# Fitting an antibody to an MqsA family antitoxin

A lysine sits between a cysteine and two glycines in a loop of the target, a bacterial type II toxin-antitoxin system MqsA family antitoxin. It offers an antibody Fv a charged tip, a hydrocarbon stem and a backbone for hydrogen bonding.

Target: MKCVVCKGGELAPGKTTVKVQRGETLVIIKDVPADVCQDCGEAYLDSNVAKKIEQQVEEAVARHTEIEILRYAA

Starting Fv: VH: EVQLVESGGGLVQPGGSLRLSCAASGFTISEYRMNWVRQAPGKGLEWVGQIMDKEKRSTTHYAESVKGRFTISRDDSKNSLYLQMNSLKTEDTAVYYCARGDTSPSGGFEYWGQGTTVTVSS VL: DIVMTQTPLSLSVTPGQPASISCKSSQSVVDIYGVTYLNWVLQKPGQSPQRLIYEASTRASGVPDRFSGSGSGTDFTLKISRVEAEDVGVYYCMQEIDDYTFGQGTKLEIK

Backbone model:
């Protein structure tokens, strides 16, 4: 599948790091499964992965920390 | 306020060259994917090519009709986009627009310039 | 290349009446994640193009709610519920899933 963004790259299964600032909390989630453009690096998350990311972010925000670095919980 | 202003259009003979400029204001041009779109007299819109934002490695991609003849570049210090057109043909006669792509890959072209006219004629 | 075919190519409408423009793509413009890469663009007389609708149905900022888009897969429609004088111009659909291609345009005029 070709990258919709850069128009030239092929997507391949890979990992990405997602960074979310929510209020005073910065959440960094590593090892997120994604389809990644081999040319430009654009990452594509399916809806199930996106839902789990949102859940992890909400849980981190509830702990009232300034920064959390997490691993994707598959 | 976001503005895009094209310049550098004019009359050129077939086989000639011309460089178009697009000056951006109200945003940092290197943070957005940028496009050239053209419109031949009395005709519809035709995409020419794009350059990706700097974070996406500024990769370029071109319509088949111009590949090998046209080159898109960006000068971040001047906040400007360029289209170098070589080996021009009469079918390249058009108004050339620069357009800023939306941050979403499905958002199309959010802002358009006013266009600059290129006429390729003997 | 994905070919975008618009019908009609020209449309003459009495003010206050509805208008409808069809756009068909030669291949699906929906990706495997369910994202639709279909846009509507308006070019008013003597002006640059302007974005109207993206993702088939989402109105761009400042676009009146009398404009609506619908459709899926390969068949898309732009509707104007009550045409106003300022709506005159040429309407293009555009896909962006595989490069960018525009329809031929539909010229909207007031009767």
């Amino acid at each position: 599948m070709k990258c919709v963004v850069c128009k030239g790259g092929e997507l391949a299964p890979g990992k990405t790091t997602v960074k979310v600032q929510r209020g005073e909390t910065l959440v960094i989630i590593k090892d997120v499964p994604a389809d990644v453009c081999q040319d430009c690096g654009e990452a594509y998350l399916d809806s199930n992965v996106a839902k789990k990311i949102e859940q992890q972010v909400e849980e981190a925000v509830a702990r009232h920390t300034e920064i959390e670095i997490l691993r994707y919980a598959a | 306020e976001v503005q895009l202003v094209e310049s550098g259009g004019g009359l050129v003979q077939p086989g000639g060259s011309l460089r178009l400029s697009c000056a951006a204001s109200g945003f940092t041009i290197s943070e957005y994917r940028m496009n050239w779109v053209r419109q031949a007299p009395g005709k519809g819109l035709e995409w020419v090519g794009q350059i990706m934002d700097k974070e996406k490695r500024s990769t370029t991609h071109y319509a088949e009709s111009v590949k090998g003849r046209f080159t898109i570049s960006r000068d971040d210090s001047k906040n400007s986009l360029y289209l170098q057109m070589n080996s021009l043909k009469t079918e390249d006669t058009a108004v050339y627009y620069c357009a800023r792509g939306d941050t979403s890959p499905s958002g199309g072209f959010e802002y358009w310039g006013q266009g600059t006219t290129v006429t390729v004629s003997s | 290349d994905i070919v975008m075919t618009q019908t009609p190519l020209s449309l003459s409408v009495t003010p206050g009446q509805p208008a409808s423009i069809s756009c068909k793509s030669s291949q699906s413009v929906v990706d495997i994640y369910g994202v639709t890469y279909l846009n509507w663009v308006l070019q008013k007389p003597g002006q640059s193009p302007q974005r109207l609708i993206y993702e088939a149905s989402t109105r761009a900022s400042g676009v009146p709610d009398r404009f609506s888009g619908s459709g899926s897969g390969t068949d898309f429609t732009l509707k104007i519920s009550r045409v106003e004088a300022e709506d005159v111009g040429v309407y293009y659909c555009m896909q962006e899933i595989d490069d960018y291609t525009f329809g031929q345009g539909t010229k909207l005029e007031i009767k």

All structures are computed, and every outcome comes from comparing modelled interfaces rather than from measurement. Binder residues are labelled heavy or light and numbered sequentially along each chain. Each variant is made from and compared with the template, the best design so far.

## The cysteine patch and its flanks

Heavy M52 lies against target V5 and C6, while heavy K56 touches target C40 and forms a salt bridge with E42. What do heavy M52W and K56V do?

Prediction: The variant ranks lower and has no reliable pose. Added bulk or the missing charge could be responsible.

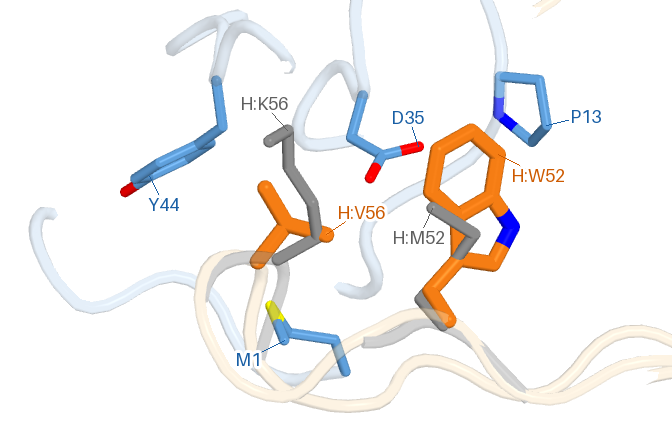
Heavy M52W and K56V, with old side chains gray, new ones orange, and target M1, P13, D35 and Y44 blue. The close-ups each come from a single predicted structure, whose polar contacts are dashed; the description keeps to bonds found in a majority of the models.

Heavy P105 rests on target V5, and light I32 on target M1. How do heavy P105W and light I32R fare?

Prediction: The pair ranks better and becomes the template. Both contacts persist, while the tryptophan adds a hydrogen bond to target E42 and the arginine a salt bridge to target D35. Either link to an acid may help.

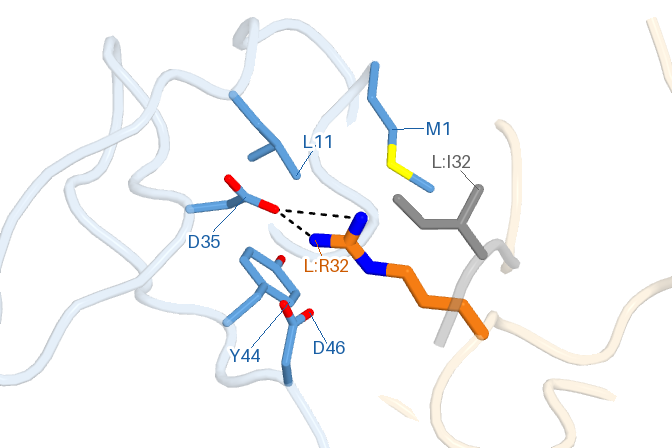
Light I32R with target M1, L11, D35, Y44 and D46.

Heavy K56 still meets target C40 and E42, and light Y37 covers target V4. What follows from heavy K56M with light Y37W?

Prediction: Predicted affinity falls sharply. The docking is uncertain, so lost charge pairing and crowding by the larger ring remain guesses.

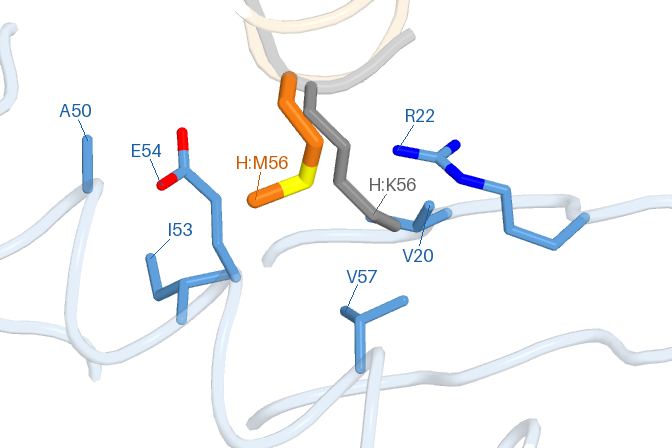
Heavy K56M with target V20, R22, A50, I53, E54 and V57.

Heavy T59 contacts target D39, and light Y33 lies on target Y44 and L45. Where do heavy T59R and light Y33I place the design?

Prediction: It ranks far lower. Arginine might seem suited to a nearby aspartate, but no dependable pose emerges to explain the result.

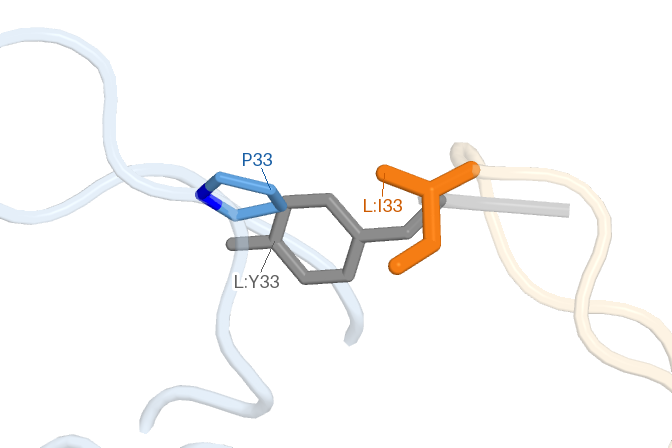
Light Y33I with target P33.

Light E96 has a backbone hydrogen bond with target K7, and light I97 grazes target V4. What about light E96T with I97A?

Prediction: This variant ranks much worse and cannot be placed reliably. Changing two adjacent residues may reshape CDR-L3.

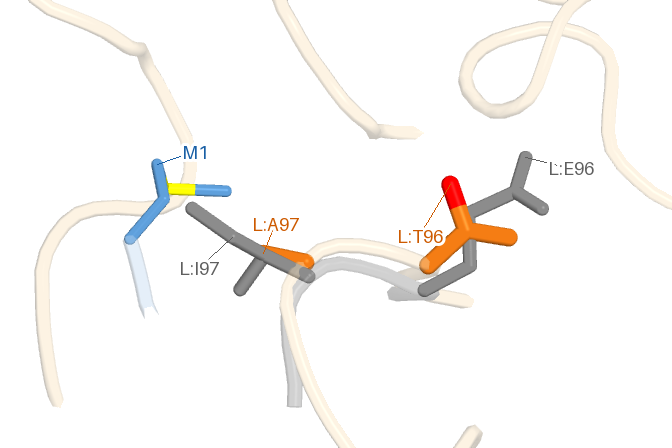
Light E96T and I97A with target M1.

Heavy K56 bridges to target E42 and leans on C40. What does heavy K56H do alone?

Prediction: Predicted affinity rises, and the mutation joins the template. Histidine keeps the target C40 contact and hydrogen-bonds to E42, while heavy T59 now reaches target C40 too. A compact polar ring apparently serves this spot without a salt bridge.

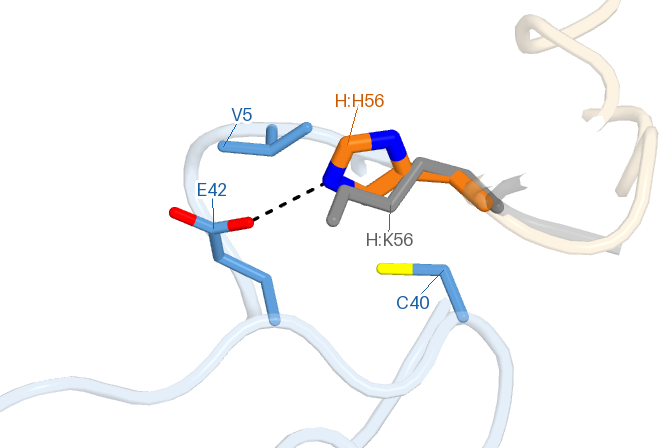
Heavy K56H with target V5, C40 and E42.

## The lysines and the surrounding loops

Heavy T59 now touches target D39 and C40, and light D98 forms a salt bridge with target K2. How do heavy T59Q and light D98N compare?

Prediction: They rank far worse, leaving the pose unresolved. Asparagine gives up the charge that complements target K2, and glutamine may fit poorly, but the effects cannot be separated.

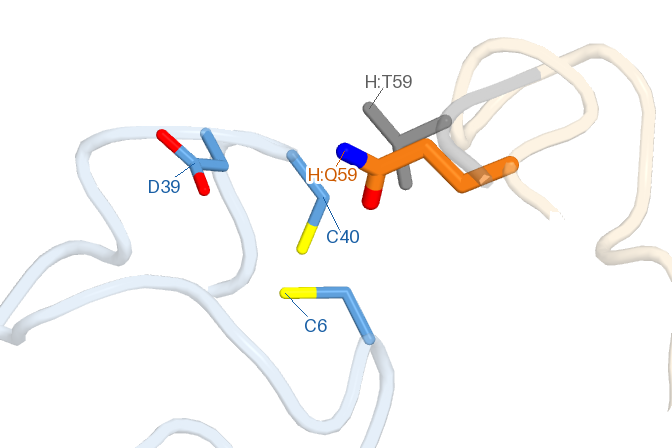
Heavy T59Q with target C6, D39 and C40.

Heavy W105 sits on target V5, and light E96 has its backbone bond with target K7. What happens with heavy W105P and light E96D?

Prediction: The ranking is essentially unchanged, so the template stays. Both contacts survive, and the proline position gains a backbone bond with target K7. Elsewhere, heavy H56 gains contact with target V5 as heavy Q50 loses its bond there, among other shifts that may cancel.

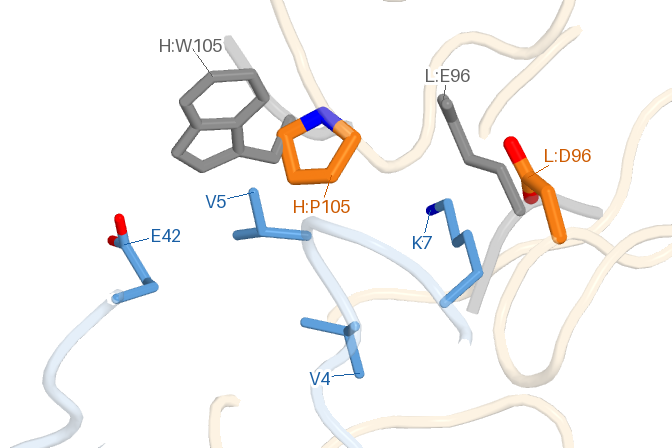
Heavy W105P and light E96D with target V4, V5, K7 and E42.

Heavy Q50 hydrogen-bonds to the backbone of target V5 and C6, and light Y100 lines target K7. What comes of heavy Q50I with light Y100E?

Prediction: Modelled affinity drops steeply, with no trustworthy pose. Isoleucine's side chain cannot hydrogen-bond, and glutamate offers the lysine stem no ring. Either loss could matter.

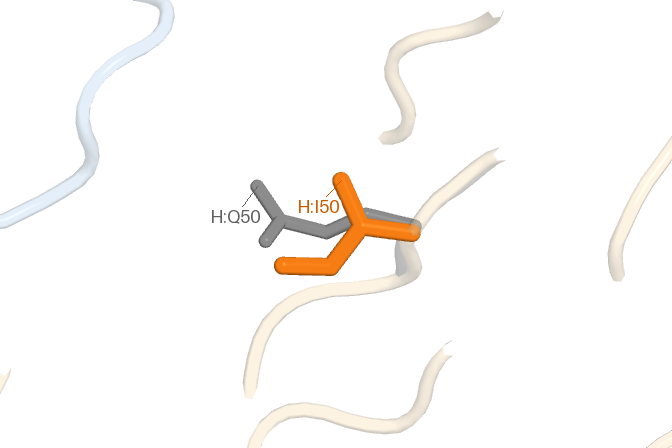
The site of heavy Q50I.

Heavy E55 only brushes target C40, while light E96 retains its backbone bond with target K7. How do heavy E55I and light E96W rank?

Prediction: They rank far below the template, and the binding geometry is unsettled. Tryptophan may be too large beside the lysine, though the heavy mutation could contribute.

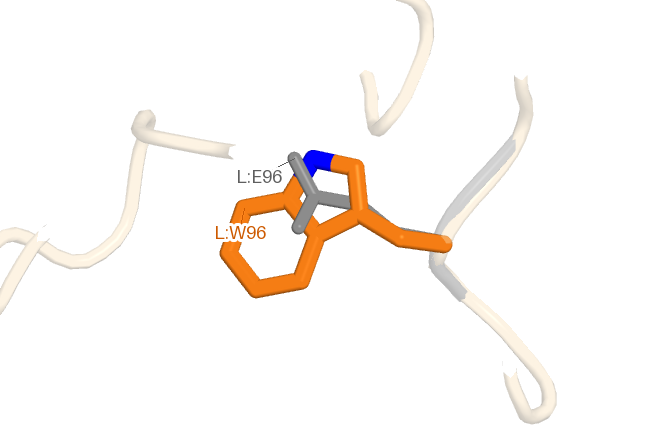
The site of light E96W.

Light Y37 rests on target V4, and light D99 forms a salt bridge with target K2. What is the effect of light Y37F with D99Q?

Prediction: The variant ranks higher and is carried forward. Phenylalanine still covers target V4, while light Q99 trades the salt bridge for a backbone-to-backbone bond with target K7. Light E96 now also has a salt bridge to that lysine.

Heavy H61 leaves target K7 for C6 and D39, and heavy Q50 and R57 lose bonds to the backbone of target V5 and D39, respectively. A better seat around the lysine may explain the gain, but neither mutation can take sole credit.

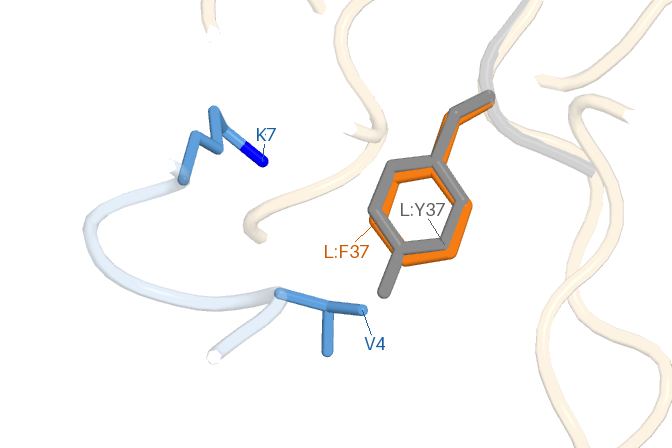
Light Y37F with target V4 and K7.

## The valine-to-lysine stretch and the rim

Light F37 contacts target V4, and light Y100 flanks target K7. What do light F37Y and Y100W bring?

Prediction: Predicted affinity falls. Both rings keep their partners, but light E96 loses its salt bridge to target K7, perhaps because the added bulk disturbs their alignment.

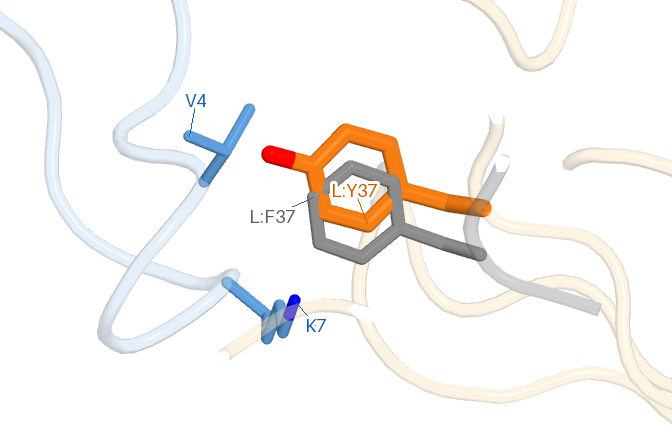
Light F37Y with target V4 and K7.

Heavy M52 spans target V5 and C6. Light E96 holds target K7 through packing, a backbone bond and the salt bridge. How do heavy M52L and light E96D fare?

Prediction: The pair ranks worse. Leucine reaches only target C6, and aspartate keeps the other lysine contacts but not the bridge. Heavy T59 also swaps its target C40 contact for a bond to the D39 backbone. Both replacements may be too short.

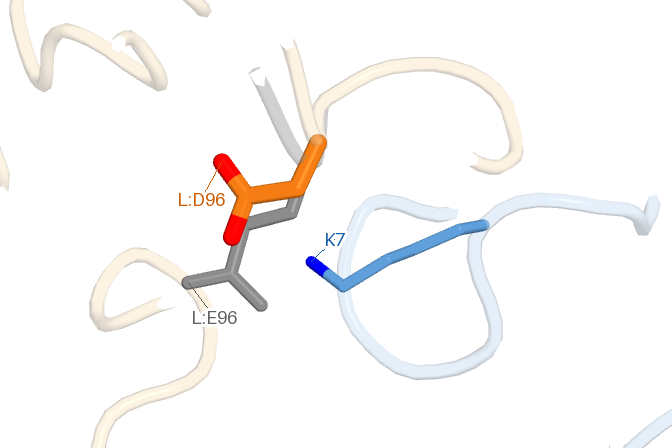
Light E96D with target K7.

Heavy M52 covers target V5 and C6, while light R32 now only skims target M1, L11, D35 and Y44. What follows from heavy M52I with light R32K?

Prediction: The design ranks much lower. Isoleucine misses target V5, and the new lysine finds no lasting partner. The light E96 bridge disappears, and heavy T59 shifts as before. Branching near the backbone at heavy 52 may unsettle the neighbouring contacts, although its effect is not isolated.

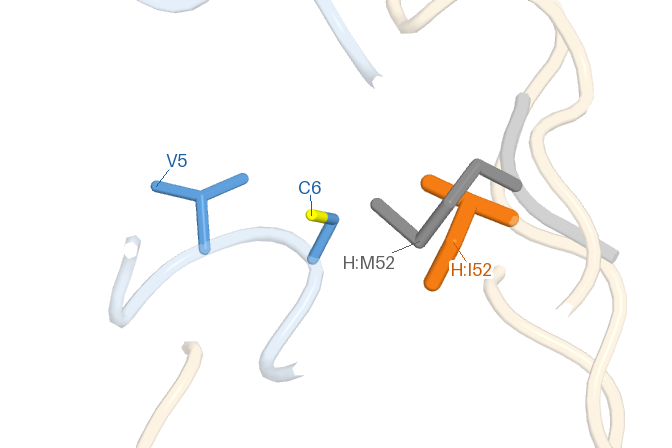
Heavy M52I with target V5 and C6.

Heavy R57 lies along target C40, and light E96 pairs with target K7. Where do heavy R57H and light E96D land?

Prediction: They rank lower. Histidine scarcely reaches target C40, and aspartate again loses the bridge, though heavy T59 gains a bond to the target D39 backbone. The earlier variant with light E96D may have held level because its template had no such bridge to lose.

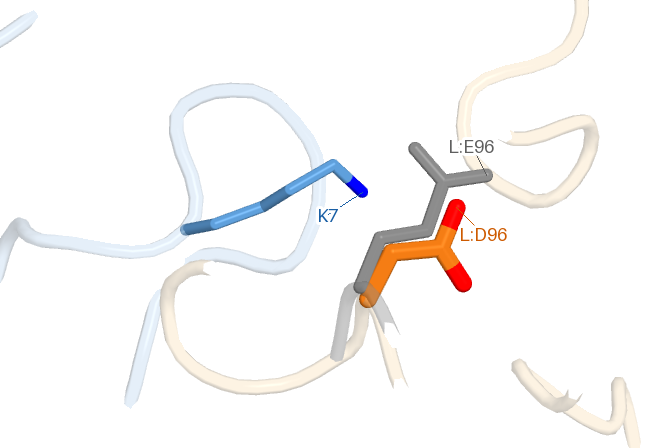
Light E96D beside target K7.

Light E96 meets target K7 through charge, packing and a backbone bond. What does light E96Q do alone?

Prediction: Computed affinity falls. Glutamine preserves the packing and backbone bond, losing only the salt bridge. Since the two side chains are similar in length, this points to the charge itself.

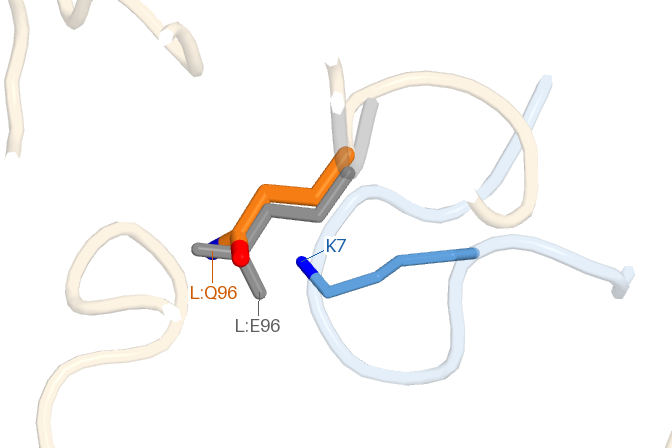
Light E96Q with target K7.

Light R32 sits loosely beside target M1, L11, D35 and Y44. How does light R32F compare?

Prediction: It ranks about level, and the template stands. Phenylalanine makes no persistent contact, suggesting that this rim position contributes little in the current pose.

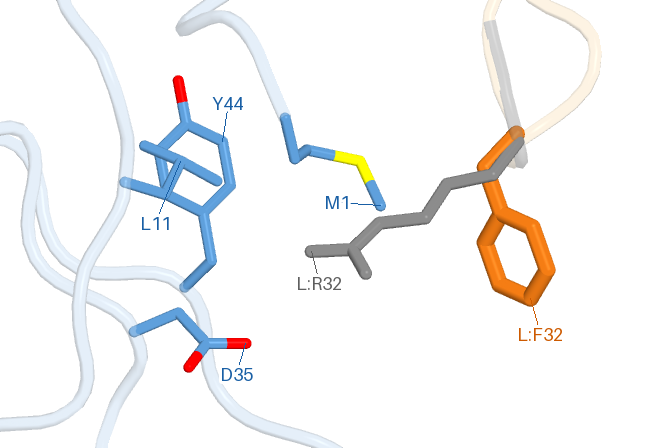
Light R32F with target M1, L11, D35 and Y44.

## The whole interface

The best design carries heavy K56H and P105W with light I32R, Y37F and D99Q. It ranks far above the start, and its interface is predicted with moderate confidence.

Final Fv: VH: EVQLVESGGGLVQPGGSLRLSCAASGFTISEYRMNWVRQAPGKGLEWVGQIMDKEHRSTTHYAESVKGRFTISRDDSKNSLYLQMNSLKTEDTAVYYCARGDTSWSGGFEYWGQGTTVTVSS VL: DIVMTQTPLSLSVTPGQPASISCKSSQSVVDRYGVTFLNWVLQKPGQSPQRLIYEASTRASGVPDRFSGSGSGTDFTLKISRVEAEDVGVYYCMQEIDQYTFGQGTKLEIK

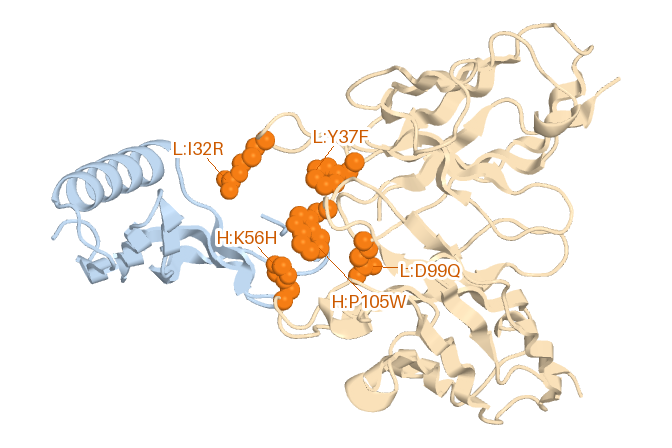
The final complex, with the target pale blue, the binder pale orange and side chains that differ from the start as orange spheres.

The predictions favor surrounding target K7 with a long acidic side chain at light 96, tyrosine at light 100, and backbone bonds from light 99 and heavy 105. At target C40 and E42, they prefer histidine to lysine at heavy 56. Single mutations support the choices at light 96 and heavy 56.

The remaining preferences rest on paired mutations: phenylalanine at light 37 over target V4, flexible methionine at heavy 52 across target V5 and C6, glutamine at heavy 50 for the target backbone, an acid at light 98 for target K2, and compact threonine at heavy 59 beside target D39. The predictions argue against shortening or neutralizing light E96, adding bulk around target V4 and K7, or placing branched or bulky residues at heavy 52.